# Side-chain replacements in a nanobody against a Mycena Y3-like protein

The target, a glycan binding protein Y3-like domain-containing protein from Mycena (possibly one domain of it): MLSTSLLRLGALAVLIAPTFGQSVTCISSGVTGDCSAFTTTFCSSSISVLWAQIAIGNSISACFATGVENLKCDLTAINTRDNGDTSPPSIPNCESLLSTVAAECPMGGSGVVAGEYTFTADPNSGVCHGPLGD

The starting nanobody: QVQLQESGGGLVQAGGSLRLSCAASGSTGSPDQMGWYRQAPGKQREFVAISISRFNFYAGSVKGRFTISRDNAKNTVYLQMNSLEPEDTAVYYCNVKLGDRMYWGQGTQVTVSA

Modelled complex:
């Protein structure tokens, strides 16, 4: 959060315009859940931001067990770039967008910086499957 | 093995509409992601629309004109294309993602005449 110090300097209220090309869209129905605990792990570990290439339109997903019976969180990064760039997503964008989605969208939602990756957080009923809970 | 069959392409006048269909068969289960891509002559393939879980996403150039939908009983994804423009002329490809693997159809030609 940039900051109250910018606001205290008057003209630095520039950051009061939270339109950084960022858009968050919430789903208005479905299972309610809190996926906020998993956003950092997903962005830094699960999407393999370690230089993996992700084709346009392809995605990386991870499933997280919440510890609440019959409640899981599905987090996804989708390469929705419009310039053909297959490099990994911005970690700061991933963290900022997913934390906002988790905070504002109790039934799940998506976030995107225009022309960049799209991220989703989706609380669902069920358990994570497979060797890694996927 | 997954097999994808696109249909619904053709020639249409500008301002017209087409509906593309793509049926997935074989060991599909319930695909995590289905989508539509296109490639115009001399250009790179670009995504058009993606359906993943409960979310639908569109390329900026088609948003508001195209609608992706799914019929889960038939394992079929559709692309409703309205207000078609000559720049929409391309081969349209269906795609599904199952686990870590992406499967592609053969493509269907869409040609929009002025």
């Amino acid at each position: 959060m940039l900051s109250t110090s910018l606001l205290r300097l008057g003209a630095l209220a520039v950051l009061i315009a939270p339109t950084f090309g960022q858009s968050v869209t919430c789903i208005s129905s479905g299972v309610t859940g809190d996926c906020s605990a998993f956003t950092t792990t997903f962005c830094s570990s699960s999407i393999s931001v370690l230089w993996a290439q992700i084709a346009i339109g392809n995605s990386i997903s991870a499933c997280f067990a919440t510890g609440v019976e019959n409640l899981k969180c599905d987090l996804t990064a989708i390469n929705t770039r419009d310039n053909g760039d297959t490099s990994p997503p911005s970690i700061p964008n991933c963290e900022s967008l997913l934390s906002t989605v988790a905070a504002e969208c109790p039934m799940g939602g998506s976030g995107v910086v225009a022309g960049e990756y799209t991220f989703t957080a989706d609380p669902n009923s069920g358990v994570c499957h497979g060797p890694l809970g996927d | 093995q997954v097999q994808l069959q696109e249909s619904g392409g053709g020639l249409v006048q500008a301002g017209g509409s087409l509906r593309l269909s793509c049926a997935a068969s074989g060991s599909t289960g319930s695909p995590d992601q289905m989508g539509w891509y296109r490639q115009a002559p001399g250009k790179q393939r670009e995504f058009v629309a993606i359906s993943i879980s409960r979310f639908n996403f569109y390329a900026g150039s088609v948003k508001g004109r195209f609608t992706i939908s799914r019929d889960n009983a038939k394992n079929t994804v559709y692309l409703q294309m309205n207000s078609l423009e000559p720049e929409d002329t391309a081969v349209y490809y269906c795609n599904v993602k199952l686990g870590d693997r992406m499967y592609w159809g053969q493509g269907t030609q869409v040609t929009v005449s002025a």

The site spanned several target strands and their neighbouring loops. In the nanobody's CDR2, Arg54 formed a salt bridge with target Asp122, while Phe55 and Phe57 covered a surface including target Ile27, Ile78, Gly109 and Thr120. Gln33 in CDR1, framework Tyr37 and Phe47, and Lys97 and Met102 in CDR3 gathered around the target stretch from Ile56 to Ser59.

Numbering is sequential along each chain, and residues belong to the nanobody unless assigned to the target. Every structure and effect described here came from computational prediction, with nothing measured. Each candidate was built from, and compared with, the working design, the best one up to that point.

## 1. p.Arg54His

The replacement p.Arg54His was predicted to be strongly deleterious. Besides pairing with target Asp122, Arg54 had packed against target Ile27 and hydrogen-bonded to the target backbone at Ser29 and Met107. With histidine, the nanobody could not be placed reliably. A shorter, mostly uncharged side chain probably could not span those partners.

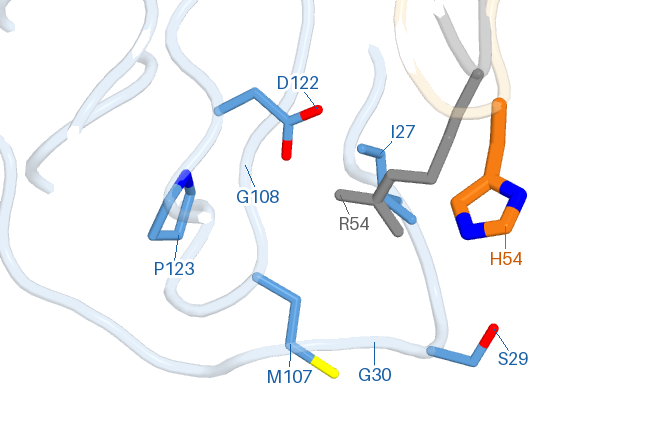
The p.Arg54His replacement, with the old side chain in gray, the new in orange, and target residues including Ile27, Ser29, Met107 and Asp122 in blue. Here and below, any dashes link polar atoms that lie close in one sampled model; the description keeps to bonds found in a majority of the models.

## 2. p.Gln33Tyr

For p.Gln33Tyr, the predicted effect was strongly deleterious. Gln33 had hydrogen-bonded to target Ser59 and the backbone of target Gly57, and the candidate gave no trustworthy binding arrangement. A bulky ring may have fitted poorly where a flexible amide met these polar groups.

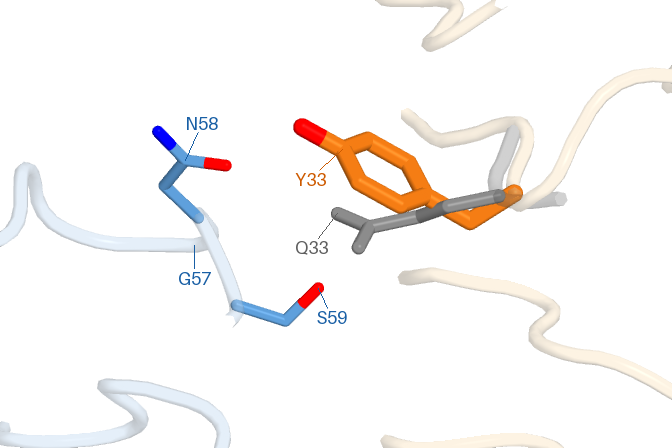
The p.Gln33Tyr variant overlaid on the earlier pose, beside target Gly57, Asn58 and Ser59.

## 3. p.Gln33Phe/p.Phe55Val

Together, p.Gln33Phe/p.Phe55Val were predicted to be highly deleterious. The nanobody bound differently in the model, with Phe33 on target Val49 and Val55 on target Phe64. Losing either the hydrogen bonds of Gln33 or the broad packing face of Phe55 could have prompted the move.

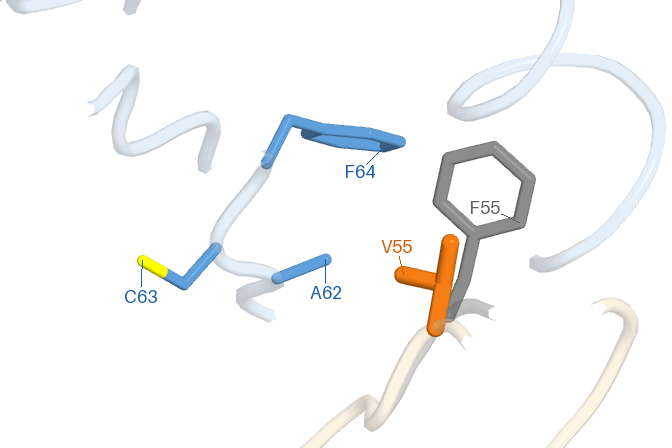
The p.Phe55Val replacement near target Ala62, Cys63 and Phe64, with the old binder overlaid on the new pose.

## 4. p.Ser53Arg/p.Asp100Gly

The pair p.Ser53Arg/p.Asp100Gly was predicted to be beneficial and entered the working design. Ser53 had hydrogen-bonded to target Asp122, whereas the longer Arg53 formed a salt bridge with target Asp74 and a hydrogen bond with target Thr76. Position 100 had no stable target contact before or after. The new charge pairing was a plausible cause, although removing an acid or loosening CDR3 could also have helped.

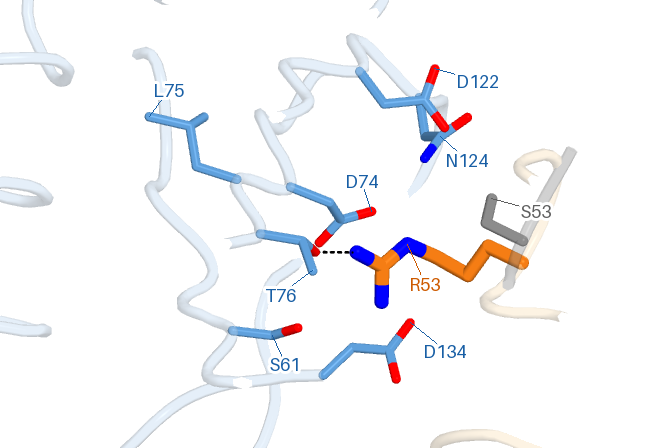
The p.Ser53Arg replacement among target residues including Asp74, Thr76 and Asp122.

## 5. p.Phe55Trp/p.Phe57Tyr

A strongly deleterious effect was predicted for p.Phe55Trp/p.Phe57Tyr. Trp55 kept the partners of Phe55, but Tyr57 lost target Thr120, and Arg53 came close to the similarly charged target Lys72. The larger side chains may have nudged the interface out of register.

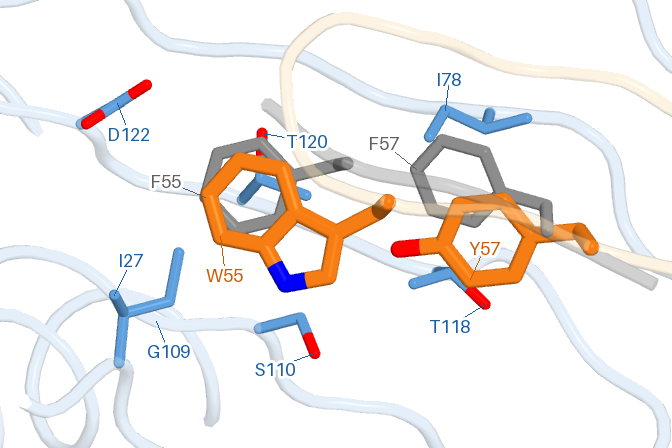
The p.Phe55Trp/p.Phe57Tyr pair with target residues including Ile27, Ile78, Thr118 and Thr120.

## 6. p.Phe57His

On its own, p.Phe57His was predicted to be deleterious. Phe57 had rested on target Ile78, Thr80, Thr118 and Thr120, of which histidine retained Ile78 and Thr118. Its polar ring probably suited this methyl-rich patch less well.

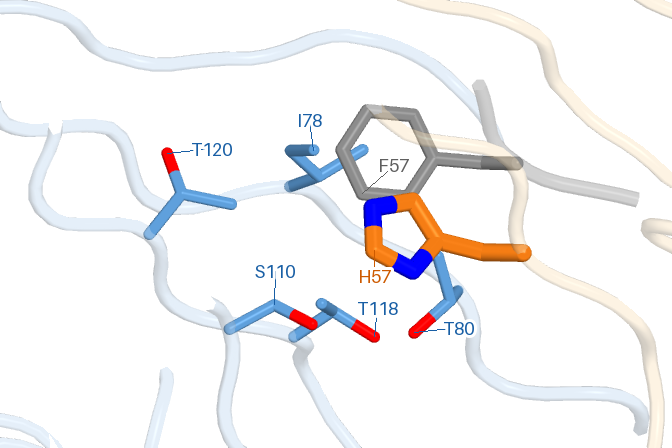
The p.Phe57His replacement facing target Ile78, Thr80, Ser110, Thr118 and Thr120.

## 7. p.Phe57Leu

The prediction for p.Phe57Leu was beneficial, and it was carried forward. Leu57 packed only against target Thr118, so its own contacts did not explain the gain. Elsewhere, hydrogen bonds appeared from Arg53 to target Ser61 and from Lys97 to target Ser59, while Phe47 lost some packing. A smaller side chain that remained nonpolar may have let the nanobody settle more comfortably.

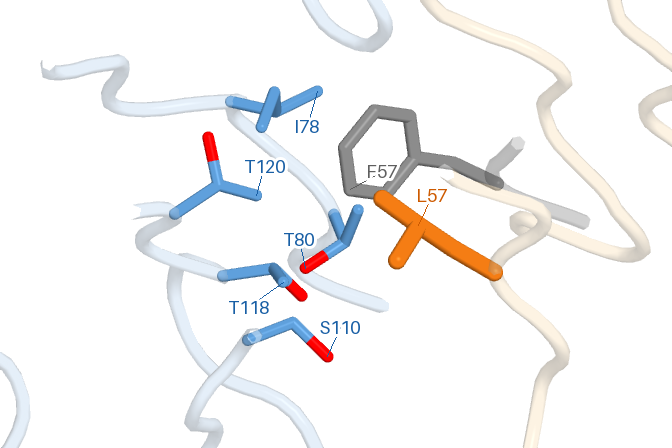
The p.Phe57Leu replacement facing target Ile78, Thr80, Ser110, Thr118 and Thr120.

## 8. p.Gln33Val/p.Arg54Gly

Combining p.Gln33Val/p.Arg54Gly was predicted to be severely deleterious. The pose changed, leaving Val33 on target Val49 and Gly54 just grazing target Gly133 and Asp134. Neither new residue had a side chain able to supply the former hydrogen bonds or salt bridge.

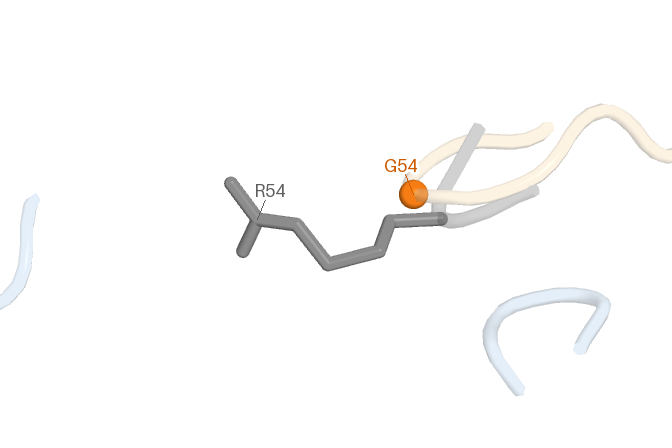
The p.Arg54Gly replacement, with the old binder overlaid on the new pose and no target residue near enough to draw.

## 9. p.Ile52Leu/p.Phe55Tyr

The candidate carrying p.Ile52Leu/p.Phe55Tyr received a strongly deleterious prediction. Ile52 had touched the target lightly, while Phe55 had covered target Ile27, Gly109, Thr120 and Asp122. The nanobody shifted, and neither new residue held a lasting contact. The added hydroxyl may have been hard to accommodate, though the altered branching at position 52 could also have mattered.

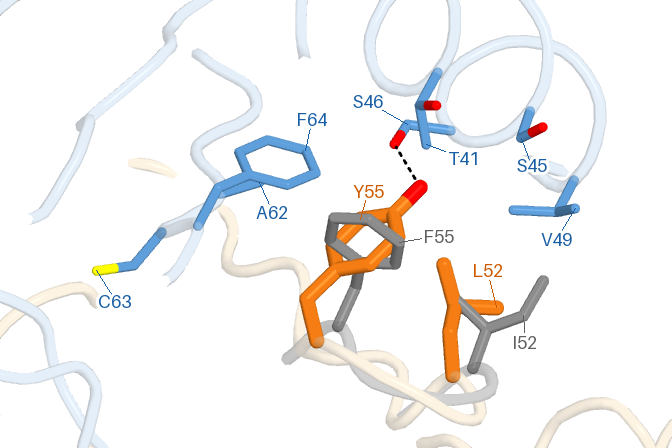
The p.Ile52Leu/p.Phe55Tyr pair with target residues including Val49 and Phe64, the old binder overlaid on the new pose.

## 10. p.Arg54Lys/p.Phe55Leu

The replacements p.Arg54Lys/p.Phe55Leu were predicted to be highly deleterious. Lys54 preserved the salt bridge to target Asp122 but bonded to the target backbone at Pro123 instead of Ser29 and Met107. Leu55 no longer packed against target Asp122. Conserving charge and hydrophobicity was apparently insufficient without the forked guanidinium group, the flat ring, or both.

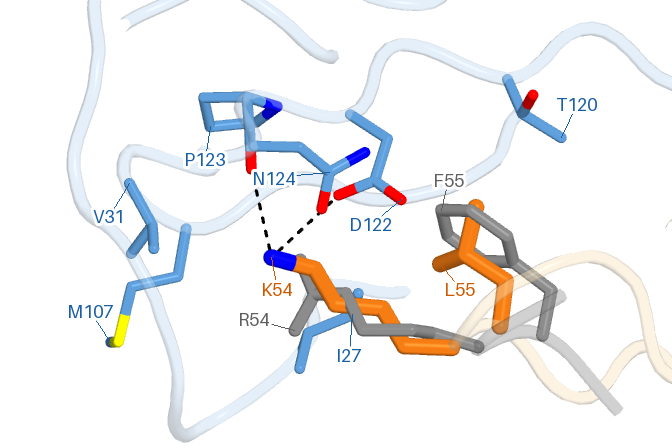
The p.Arg54Lys/p.Phe55Leu pair near target residues including Ile27, Met107, Asp122 and Pro123.

## 11. p.Ile50Val/p.Lys97Leu

With p.Ile50Val/p.Lys97Leu, the predicted effect was strongly deleterious. Lys97 had hydrogen-bonded to target Asn58 and Ser59, which leucine merely brushed. Val50 lost the light contacts of Ile50 with target Gly57, Ile78 and Thr80. Removing a hydrogen-bond donor from a polar patch was a likely cost, but the two effects could not be separated.

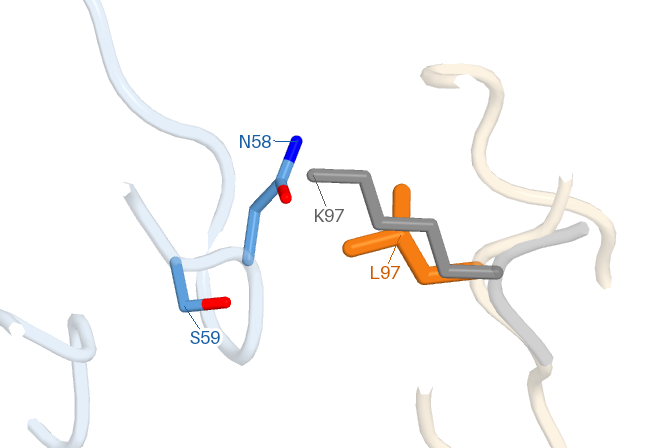
The p.Lys97Leu replacement beside target Asn58 and Ser59, with the old binder overlaid on the new pose.

## 12. p.Arg54Gln/p.Phe55Gly

Introducing p.Arg54Gln/p.Phe55Gly was predicted to be severely deleterious. No dependable pose emerged. Glutamine lacked the charge that had paired with target Asp122, and glycine left nothing in place of the ring, so CDR2 presumably lost both polar and packing support.

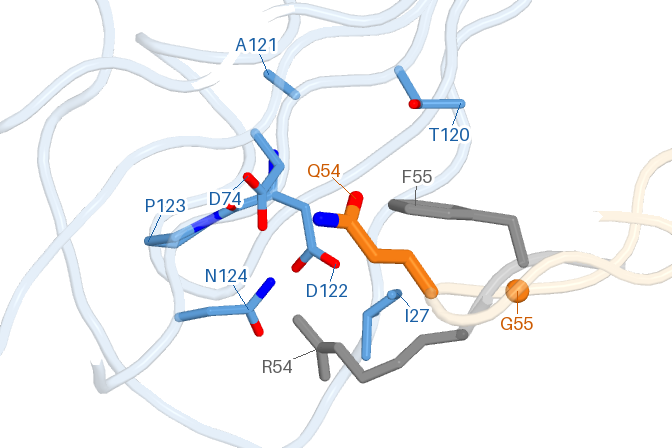
The p.Arg54Gln/p.Phe55Gly variant overlaid on the earlier pose, near target Ile27, Thr120 and Asp122.

## 13. p.Phe55Trp/p.Asn95Met

For p.Phe55Trp/p.Asn95Met, the prediction was strongly deleterious. Trp55 kept the old contacts and added target Ser110 and Ala121, while Met95 lost the faint contact of Asn95 with target Gly57. Arg53 exchanged target Ser61 for target Asp74. These contacts did not account for so large a decline.

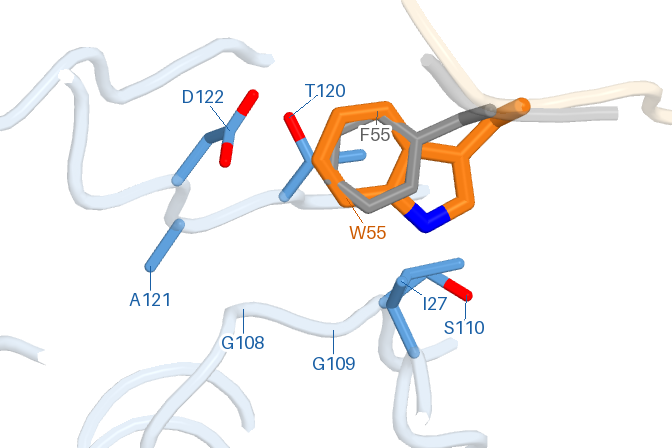
The p.Phe55Trp replacement among target residues including Ile27, Ser110, Ala121 and Asp122.

## 14. p.Arg54Phe/p.Phe55Met

A highly deleterious outcome was predicted for p.Arg54Phe/p.Phe55Met. The nanobody's placement became uncertain. Phenylalanine could offer neither the salt bridge nor the hydrogen bonds of Arg54, and flexible methionine may have substituted poorly for the ring of Phe55.

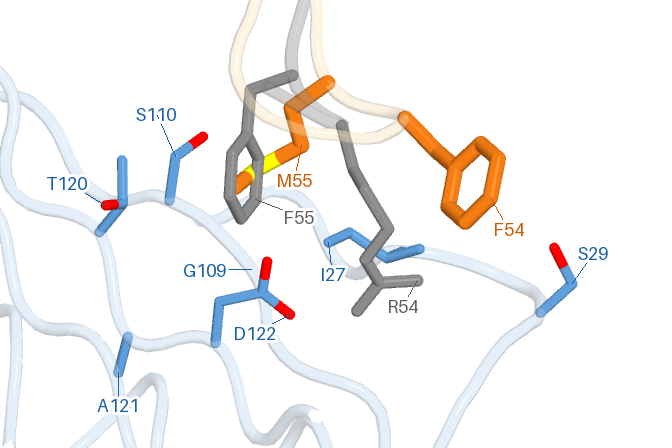
The p.Arg54Phe/p.Phe55Met pair with target residues including Ile27, Ser29, Gly109 and Asp122.

## 15. p.Arg54His

Applied to the updated working design, p.Arg54His was predicted to be deleterious. Unlike in candidate 1, a pose was obtained, with His54 hydrogen-bonded to target Asp122. The salt bridge, the bonds to the target backbone and the packing on target Ile27 were gone. The intervening replacements may have cushioned this loss.

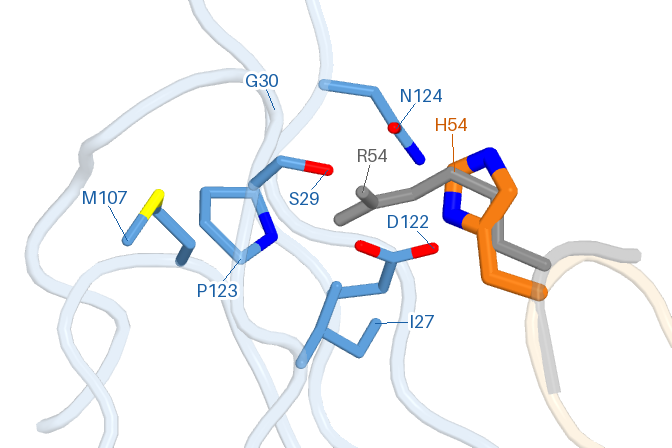
The p.Arg54His replacement near target residues including Ile27, Ser29, Met107 and Asp122.

## 16. p.Ile52Phe/p.Met102Asp

Jointly, p.Ile52Phe/p.Met102Asp were predicted to be beneficial, and both joined the working design. Phe52 packed against target Thr76 and Ile78, which isoleucine had only skimmed. Met102 had rested on target Gly57 and Asn58, whereas Asp102 scarcely reached the latter. Framework Lys63 gained a hydrogen bond to target Ser23, and Gln33 lost its bond to target Ser59. The ring plausibly filled spare room, although neither replacement was tested alone.

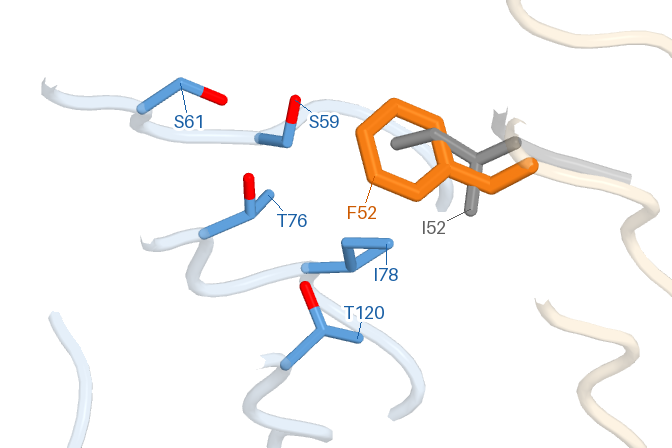
The p.Ile52Phe replacement beside target Ser59, Ser61, Thr76, Ile78 and Thr120.

## 17. p.Ile50Gln/p.Arg53Phe

The combination p.Ile50Gln/p.Arg53Phe was predicted to be strongly deleterious. It yielded no reliable pose, even though both original residues were by then making only glancing contacts. Phenylalanine may have been ill suited to the acidic surroundings of target Asp74, Asp122 and Asp134, or glutamine to the nonpolar neighbourhood of target Ile78.

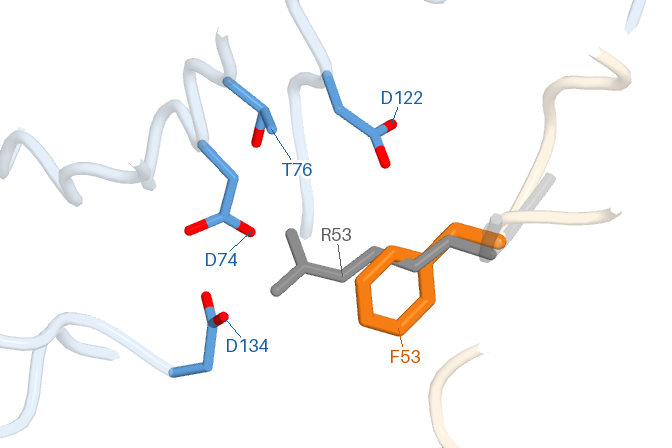
The p.Arg53Phe replacement overlaid on the earlier pose, near target Asp74, Thr76, Asp122 and Asp134.

## 18. p.Phe52Trp/p.Lys97Pro

The predicted effect of p.Phe52Trp/p.Lys97Pro was severely deleterious. Trp52 retained target Thr76 and Ile78 and also reached target Thr120. Pro97 gave up lysine's hydrogen bond and packing with target Asn58, and Tyr37 came away from target Ile56. Proline may also have distorted CDR3, though excess bulk at position 52 could not be excluded.

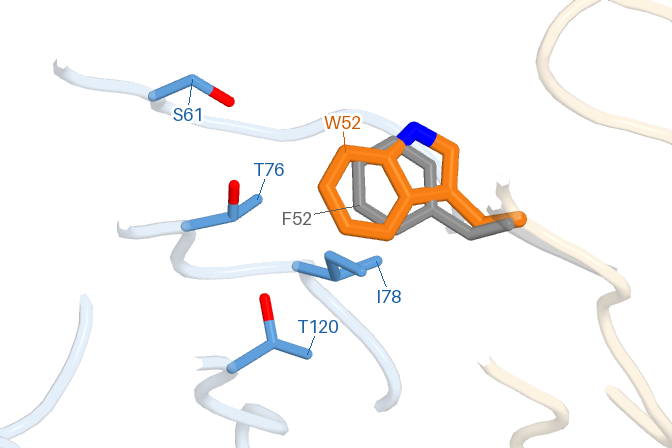
The p.Phe52Trp replacement beside target Ser61, Thr76, Ile78 and Thr120.

## The resulting design and the target's preferences

The best design overall was candidate 16: QVQLQESGGGLVQAGGSLRLSCAASGSTGSPDQMGWYRQAPGKQREFVAISFRRFNLYAGSVKGRFTISRDNAKNTVYLQMNSLEPEDTAVYYCNVKLGGRDYWGQGTQVTVSA

It carried p.Ile52Phe/p.Ser53Arg/p.Phe57Leu/p.Asp100Gly/p.Met102Asp. It was predicted to be far better than the starting nanobody, and its interface was modelled with confidence.

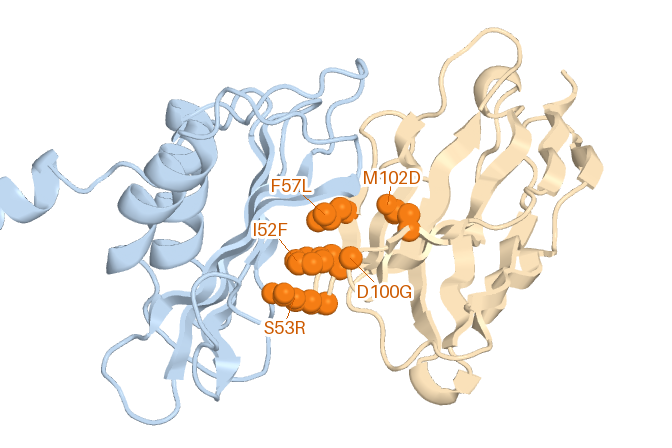
The whole final complex, with the target in pale blue, the nanobody in pale orange and the side chains that differ from the start as orange spheres.

The predictions favored an interface centred on CDR2. Arginine at position 54 had the clearest support, combining a salt bridge to target Asp122 with hydrogen bonds to the target backbone at Ser29 and Met107. Beside it, phenylalanine at position 55 covered target Ile27, Gly109 and Thr120. Every candidate that altered it fared much worse, although each carried a second replacement.

At position 57, near target Thr118, leucine was preferred to phenylalanine, and phenylalanine to histidine. Phenylalanine at position 52, over target Thr76 and Ile78, and arginine at position 53, near the target's acidic residues, were each favored as part of a pair. Around target Gly57 and Asn58, the predictions favored the flexible hydrogen-bond donors Gln33 and Lys97. The framework added packing from Tyr37 on target Ile56 and Phe47 on target Thr80, with Lys63 bonding to target Ser23.

The predictions argued against replacing Arg54, resizing Phe55, placing aromatic or nonpolar residues at position 33, or giving up the donor at position 97. They also favored fit over sheer contact: the smaller Leu57 touched less of the target and still improved the modelled interface.